Engineer: The target is the putative N-acetyltransferase YsnE from Alphaproteobacteria.

Target sequence: MIEIHEADPTSDALRPLIEAHFAHGEAAGPAESNHTMDAQALAAEGIRFWAMFEDGQPVGCGALKALPDGTAEVKSVHIISKVRGRGLARQMMNHLTDEAGIQGVAALVLETGSEHLPEYAAARKLYERLGYSYCGPIFGYEDDPNSAFMRLALEPRK

Starting binder sequence: MKLTREEMRRLVPILRERPEPFGVSPGEINRLERAVDRGEEVRFAVFLFEDDDGIPAIVFPNFPR

Modelled complex:
């Protein structure tokens, strides 16, 4: 069963996973949890984060960052390779679109790999099928030959 | 998870070669590289998948310009 829940990456449900697997930074800093931010810190930067679960196991994530112009940036959409090819990225994107609509966001925007990066072709096609159109650089980004920017205007609810 | 600046410098080429397991975009990798080169603080959240390979997804909530 696939479930998508708003999540805190530092939550207790995810903490054992965080501690087990990202090795090498222990010498770096005073704060042992610098790799994670609590939900309050993320919200202060306008970010909401969701995790996708299959039978209680985390299999993907996605985030929205509110932008000053009334849009939101879709960020960090990821499905682990073990469960790809099942439409789960589309399901996460649909979830983010629904949440943005509830928030009254005027449009969703994103940055992905351009035509120069063939490894992003599947993602570009997914966004195209979801109704995204190509646009210029979004707030906070510069133009780059390796970046493509896309936008989906959200229809008024009811 | 905290990485030293030198460890982040080593991470940039890894992300460029294989960005998909980490869920990062080319623009995020470029901004990470600039921040590392400038000695700027980089904050991120990590969502680890416990599955077979334990590969993290990295969320970069903010970057210096």
């Amino acid at each position: 069963m696939i479930e998508i829940h708003e999540a805190d990456p530092t939550s207790d449900a995810l903490r054992p996973l965080i501690e087990a697997h990202f090795a090498h930074g222990e010498a770096a800093g005073p704060a042992e949890s610098n790799h994670t931010m609590d939900a309050q810190a993320l919200a202060a930067e306008g970010i909401r984060f969701w995790a996708m679960f299959e039978d209680g196991q985390p299999v993907g994530c996605g985030a929205l960052k509110a932008l000053p112009d009334g849009t939101a940036e879709v960020k960090s959409v990821h499905i682990i390779s073990k469960v790809r090819g099942r439409g789960l990225a589309r399901q996460m994107m649909n979830h983010l679109t629904d949440e943005a609509g509830i928030q009254g966001v005027a449009a969703l925007v994103l940055e992905t790999g351009s035509e120069h990066l063939p490894e992003y072709a599947a993602a570009r096609k997914l966004y195209e099928r979801l109704g995204y159109s190509y646009c210029g650089p979004i707030f906070g980004y510069e133009d780059d030959p390796n970046s493509a920017f896309m936008r989906l205007a959200l229809e008024p609810r009811k | 998870m905290k990485l030293t600046r030198e460890e982040m410098r080593r991470l940039v080429p890894i992300l460029r070669e294989r960005p998909e397991p980490f869920g990062v975009s080319p623009g995020e990798i470029n901004r990470l590289e600039r921040a590392v080169d400038r000695g700027e603080e980089v904050r991120f959240a990590v969502f680890l998948f416990e599955d077979d390979d334990g590969i993290p997804a990295i969320v970069f909530p903010n970057f210096p310009r």

Analyst: All structures and outcomes here are computed predictions, assessed at the binding interface, rather than measurements.

Engineer: How does a binder mutant with P19L, S25Y and F44Y fare?

Analyst: It ranks lower than the start, which remains the parent sequence. In the parent, binder P19 rests against target Y120, S25 hydrogen-bonds to target E111, and F44 grazes target H35 and M37. The mutant cannot be placed reliably, so its contacts are unknown.

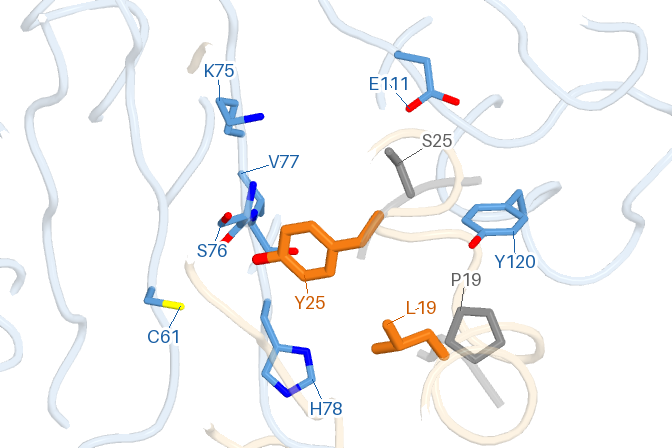
S25Y and P19L overlaid on the parent's pose near target E111 and Y120, with old side chains gray, new ones orange and target residues blue. These views use one predicted model apiece and draw its polar contacts as dashes; a bond that most other predictions lack is treated as absent in the text.

Engineer: What about E7D with E28H?

Analyst: That mutant is predicted to bind worse, and its position is uncertain. Binder E7 has no consistent partner, but E28 forms a salt bridge with target K75. Histidine lacks the negative charge, a plausible cost.

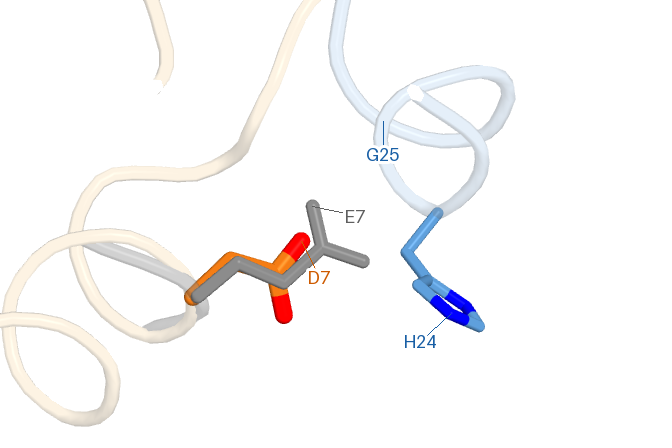
E7D overlaid on the parent's pose, near target H24 and G25.

Engineer: And K2Q, R43E and D51Q?

Analyst: They underperform in silico, leaving no dependable placement. Binder K2 contacts little, whereas R43 and D51 form salt bridges with target E45 and K82, respectively. Reversing one charge and neutralizing the other presumably sacrifices those attractions.

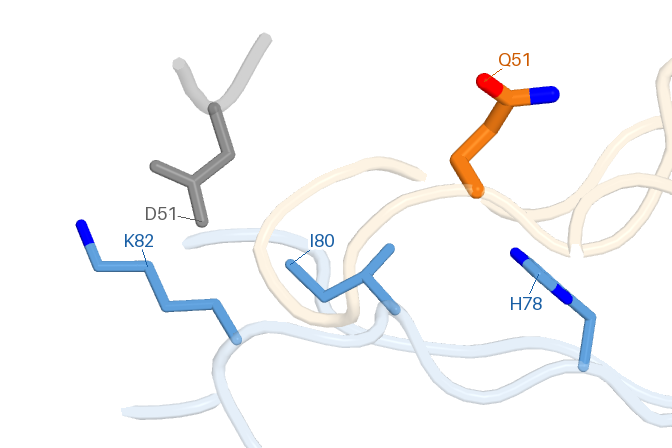
D51Q superimposed on the parent's pose beside target H78, I80 and K82.

Engineer: What do E28K and I58V do?

Analyst: The mutant ranks lower. Its pose is unresolved, but lysine at binder position 28 could repel target K75, which glutamate attracts. Binder I58 only brushes target S76, though shortening it may also matter.

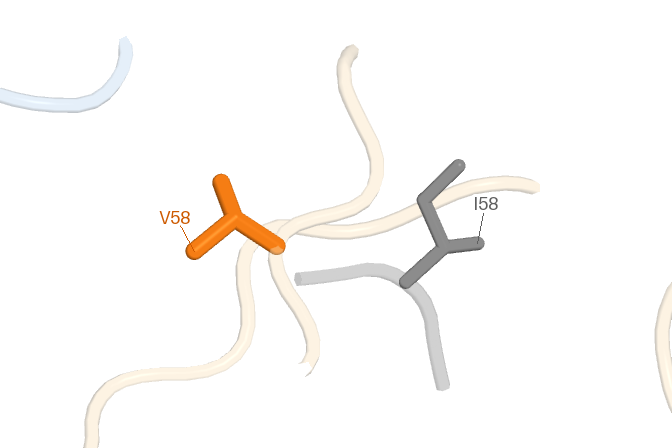
I58V on the parent's pose, with no target residue near enough to draw.

Engineer: How about M1H with G54Y?

Analyst: Predicted binding is worse. Binder M1 has a backbone hydrogen bond with target H35, and G54 has no stable contact. Without a trustworthy mutant pose, the contacts leave the decline unexplained.

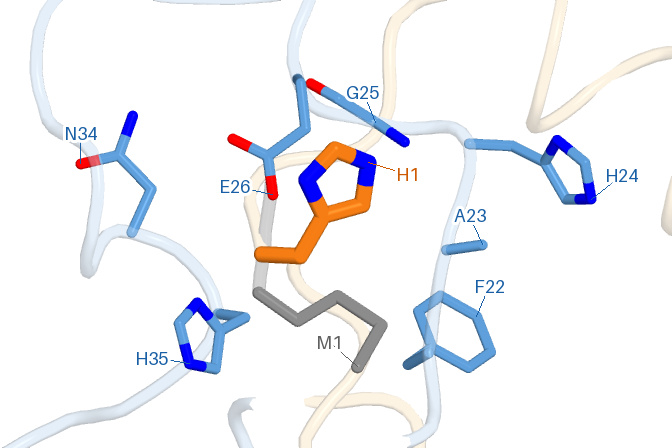
M1H overlaid on the parent's pose near target F22, N34 and H35.

Engineer: What happens with R43L alone?

Analyst: It ranks higher and becomes the parent sequence. This position on the binder's first strand trades its salt bridge with target E45 for contact with target A41 and L42, nonpolar helix residues that appear to suit leucine. Elsewhere, binder R34 and R38 gain salt bridges to target E142, and binder V46 bonds to the backbone of target P9, while binder M1 loses its bond to target H35.

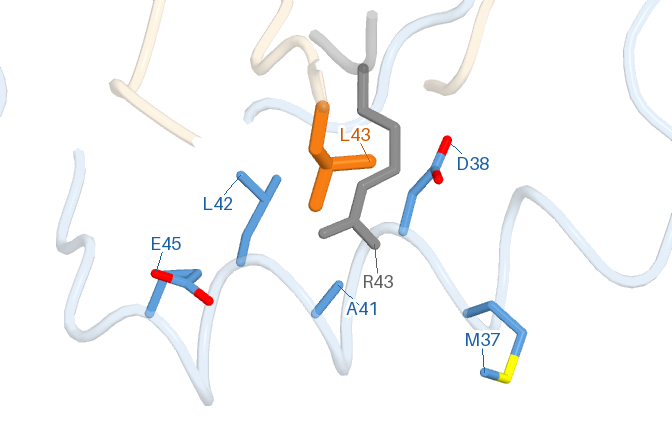
R43L beside target A41, L42 and E45.

Engineer: And F60E?

Analyst: That mutant ranks far lower. Binder F60, on the second strand, only skims target S76, which does not explain so large a drop. The mutant has no reliable placement; perhaps this site cannot tolerate a charge replacing a hydrophobic ring.

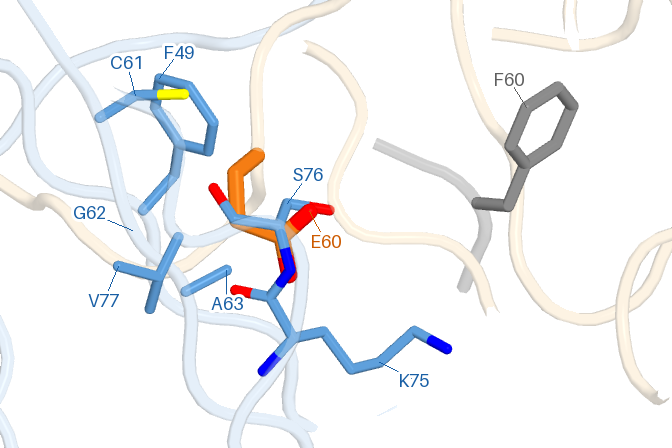
F60E laid over the parent's pose near target F49, A63, K75 and S76.

Engineer: What comes of E20A with S25T?

Analyst: The pair outperforms the parent sequence in silico and is carried forward. Binder A20 gives up glutamate's salt bridge with target R84 and the backbone bond to target H78. Binder T25 keeps serine's hydrogen bond to target E111 and now nestles against it too, plausibly through the added methyl. Binder R10 and I14 also gain contact with target I18. Neither edit can be credited alone.

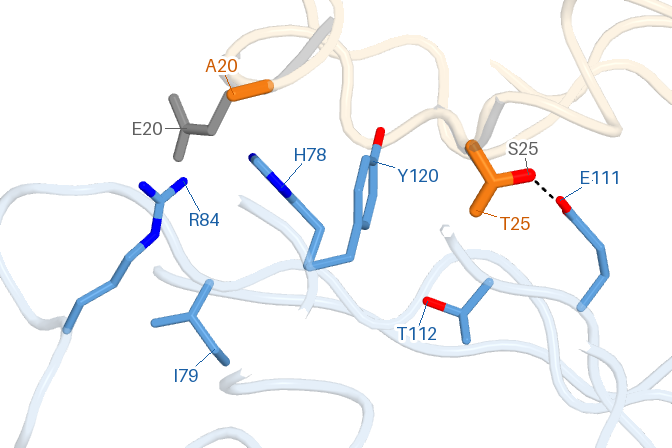
E20A and S25T with target H78, R84 and E111.

Engineer: How do F47M, F49L and N62V fare together?

Analyst: They are predicted to bind better, and all join the parent sequence. On the first strand, binder M47 retains target F49 and A51, while binder L49 retains target P58, V59, G60 and I80, each covering less than phenylalanine does. On the second, binder V62 reaches target L42 and E45 as well as I47, and binder D51 gains hydrogen bonding to target S81. Aromatic rings seem unnecessary at binder positions 47 and 49.

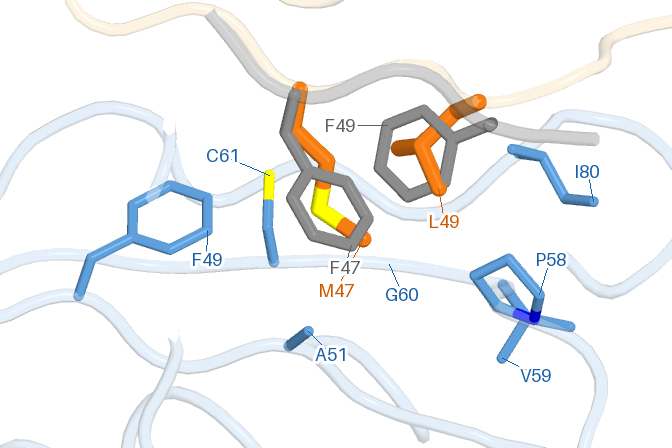
Binder edits F49L and F47M against target F49, A51, P58 and I80.

Engineer: What about M1Q and L49Y?

Analyst: This mutant underperforms by a wide margin in silico. Binder Q1 gains a hydrogen bond to target D12, and Y49 one to target H78. However, Y49 loses target V59 and G60, binder V46 loses its backbone pairing with target S11, and binder L11 leaves target L14. The new polar bonds apparently fail to compensate.

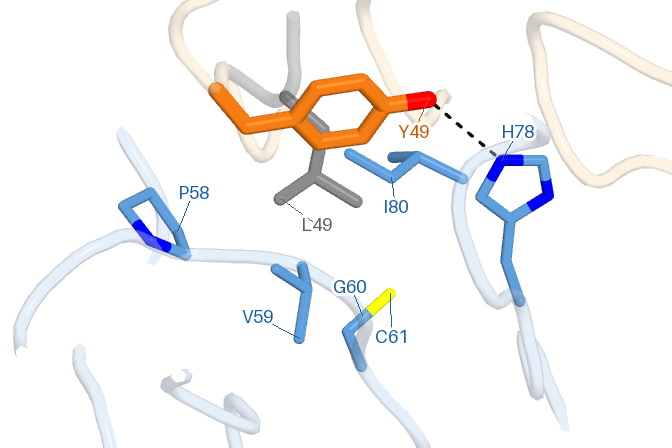
L49Y among target P58, G60, H78 and I80.

Engineer: And T4S, R31E and L43R?

Analyst: They rank far lower, and the binder shifts. Binder E31 loses arginine's hydrogen bond to the backbone of target G140, R43 meets target M37 instead of A41, and S4 merely grazes target A28. The binder's N-terminal residues also lose contacts with target L14 and R15. Undoing the favorable leucine at 43 probably contributes.

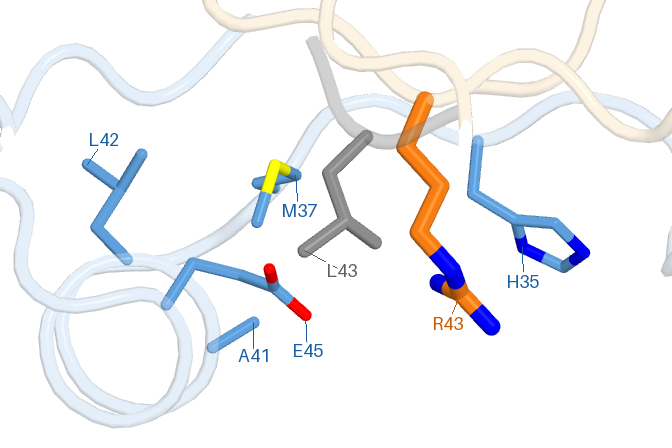
L43R near target M37, A41, L42 and E45.

Engineer: What do I14Q, F22I and P64Y give?

Analyst: Much worse predicted binding, with a displaced pose. Binder I14, in the first helix, lies against target L17, I18, H21 and F22; glutamine keeps only the last. Binder I22 loses phenylalanine's contact with target L17, while Y64 still meets target E45. Poorer coverage of that largely hydrophobic target helix is a likely cause.

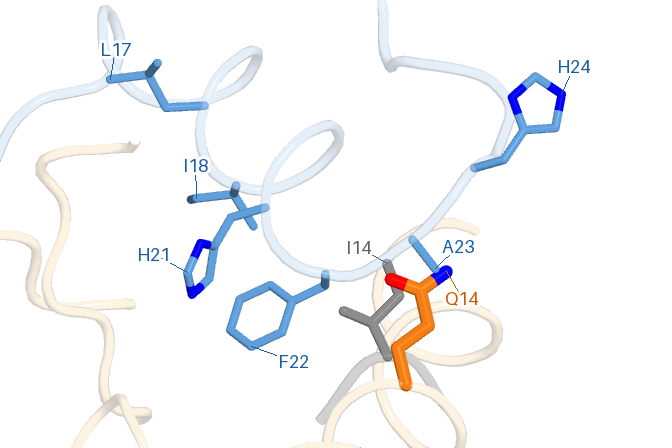
I14Q facing target L17, I18, H21 and F22.

Engineer: How does A20P with E50P do?

Analyst: It ranks far below the parent sequence. Binder P20 settles against target E119 and Y120, and P50 brushes target P58, but binder E7 loses its salt bridge with target R15 and binder L3 leaves target L14. Proline restricts the backbone, so either edit might act at a distance.

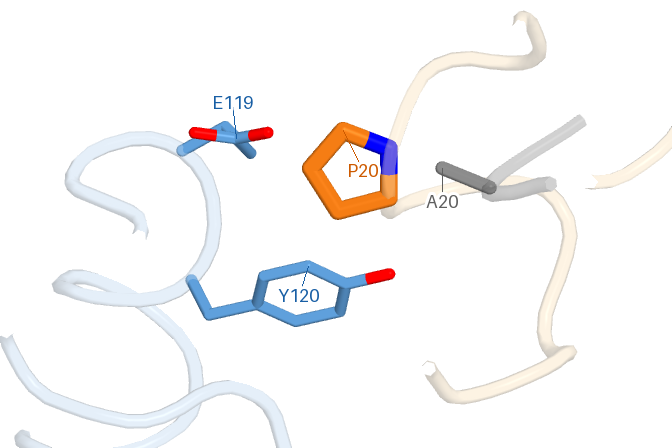
A20P beside target E119 and Y120.

Engineer: What about I14L and R31Q?

Analyst: The mutant is predicted to bind worse. Binder L14 keeps target H21 and F22 but loses L17 and I18, whereas binder Q31 preserves the hydrogen bond to target G140. This suggests that side-chain shape matters at position 14, beyond hydrophobicity.

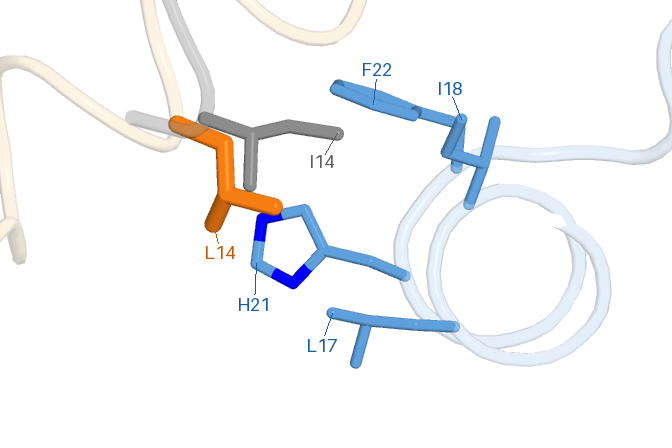
I14L alongside target L17, I18, H21 and F22.

Engineer: And G23Y, V24L and E50W?

Analyst: They underperform heavily in silico. Binder Y23 gains contact with target H78, but L24 loses the backbone hydrogen bond to target Y120, and W50 hardly reaches target P58 and I80. Binder contacts with target R15 and I18 also drop away. Extra bulk in the loop may disturb the fit, though no edit is isolated.

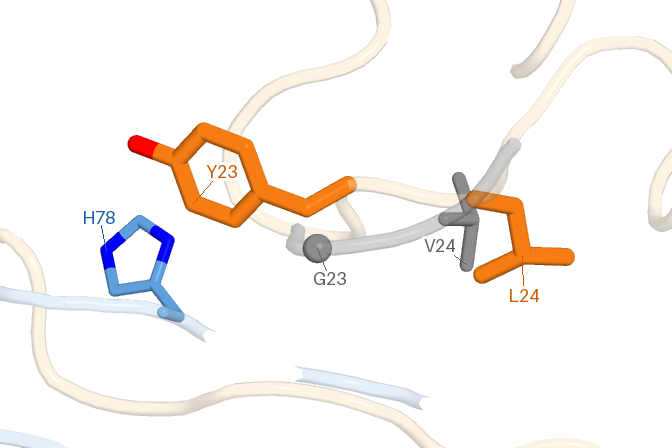
G23Y and V24L near target H78.

Engineer: What happens with A57P and F60M?

Analyst: This mutant ranks higher and becomes the parent sequence. Binder P57 sits against target A13, which alanine only grazes. Binder F60 by now occupies a patch of target I47, F49, A63, K75 and S76, and methionine holds all but S76. A flexible hydrophobic chain may suit that patch, but either edit could supply the gain.

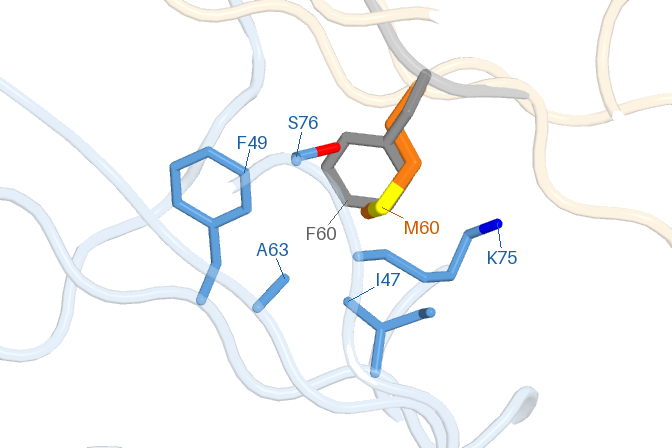
F60M among target I47, F49, A63, K75 and S76.

Engineer: How about E50P by itself?

Analyst: It ranks about level, so the parent sequence stays. Binder P50 trades glutamate's faint contact with target I80 for a closer one with P58, while binder M1 loses target L14. That points to A20P as the likelier problem in the earlier pair, although the parent has since changed.

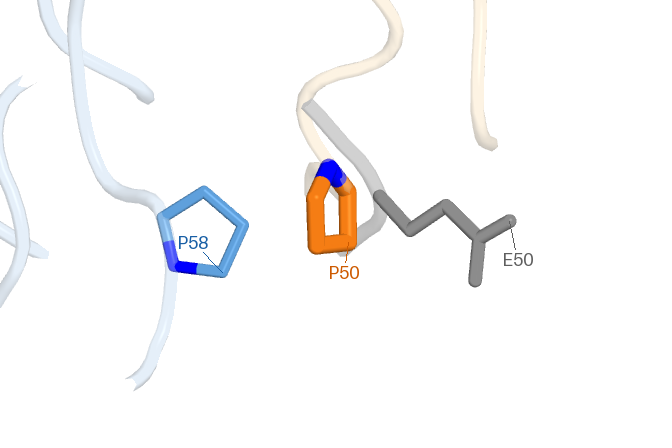
E50P next to target P58.

Engineer: What do R31Q, D37E and P56Q do?

Analyst: They are predicted to bind better and are kept. Binder Q31 stays against target G140 and Y141 without arginine's hydrogen bond, and positions 37 and 56 have no steady partner before or after. Binder L48 gains target S11, while P57 loses target A13. These contacts do not clearly explain the gain, but glutamate aside, position 31 seems adaptable, making I14L the likelier liability in its earlier pairing with R31Q.

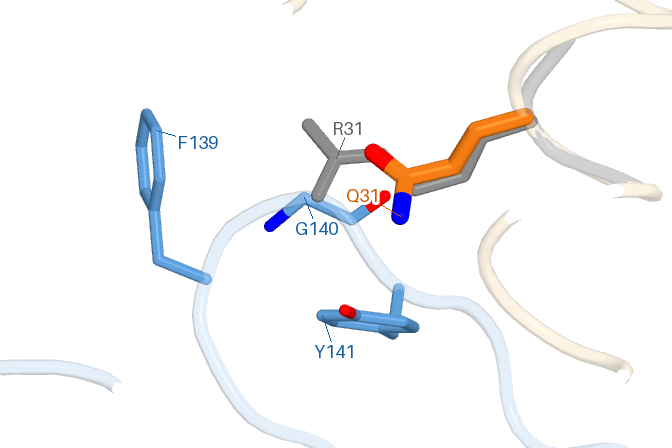
R31Q beside target F139, G140 and Y141.

Engineer: Which design is best overall?

Analyst: That last mutant, which ranks far higher than the start and has a confidently predicted interface. It carries E20A, S25T, R31Q, D37E, R43L, F47M, F49L, P56Q, A57P, F60M and N62V.

Final sequence: MKLTREEMRRLVPILRERPAPFGVTPGEINQLERAVERGEEVLFAVMLLEDDDGIQPIVMPVFPR

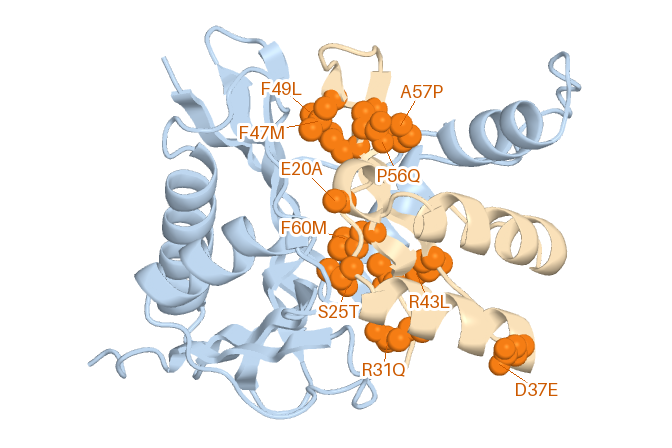
The final complex, with the target pale blue, the binder pale orange and side chains that differ from the start as orange spheres.

Engineer: What does this target want from a binder?

Analyst: The predictions favor nonpolar side chains along the binder's strands: L43 against target A41, M47 against target F49, L49 against target P58, G60 and I80, M60 against target I47, F49 and A63, and V62 against target L42 and I47. Binder V46 adds backbone pairing with target P9 to S11. Binder L3, L11 and I14 cover the target helix from L14 to H21, supported by binder E7's salt bridge with target R15. Losses along that helix recur in lower-ranked mutants.

Around the binder's second helix, the predictions favor polar partners: a small hydroxyl side chain at 25 for target E111, an acid at 28 for target K75, asparagine at 30 for target D144, and arginine at 34 for target E142. Binder P26 fits against target L117 and Y120.

They argue most directly against glutamate at binder position 60 and arginine at 43. Less certainly, since these edits come in combinations, they disfavor replacing binder I14 or E28, tyrosine at 49, proline at 20, and added bulk at 23 to 25.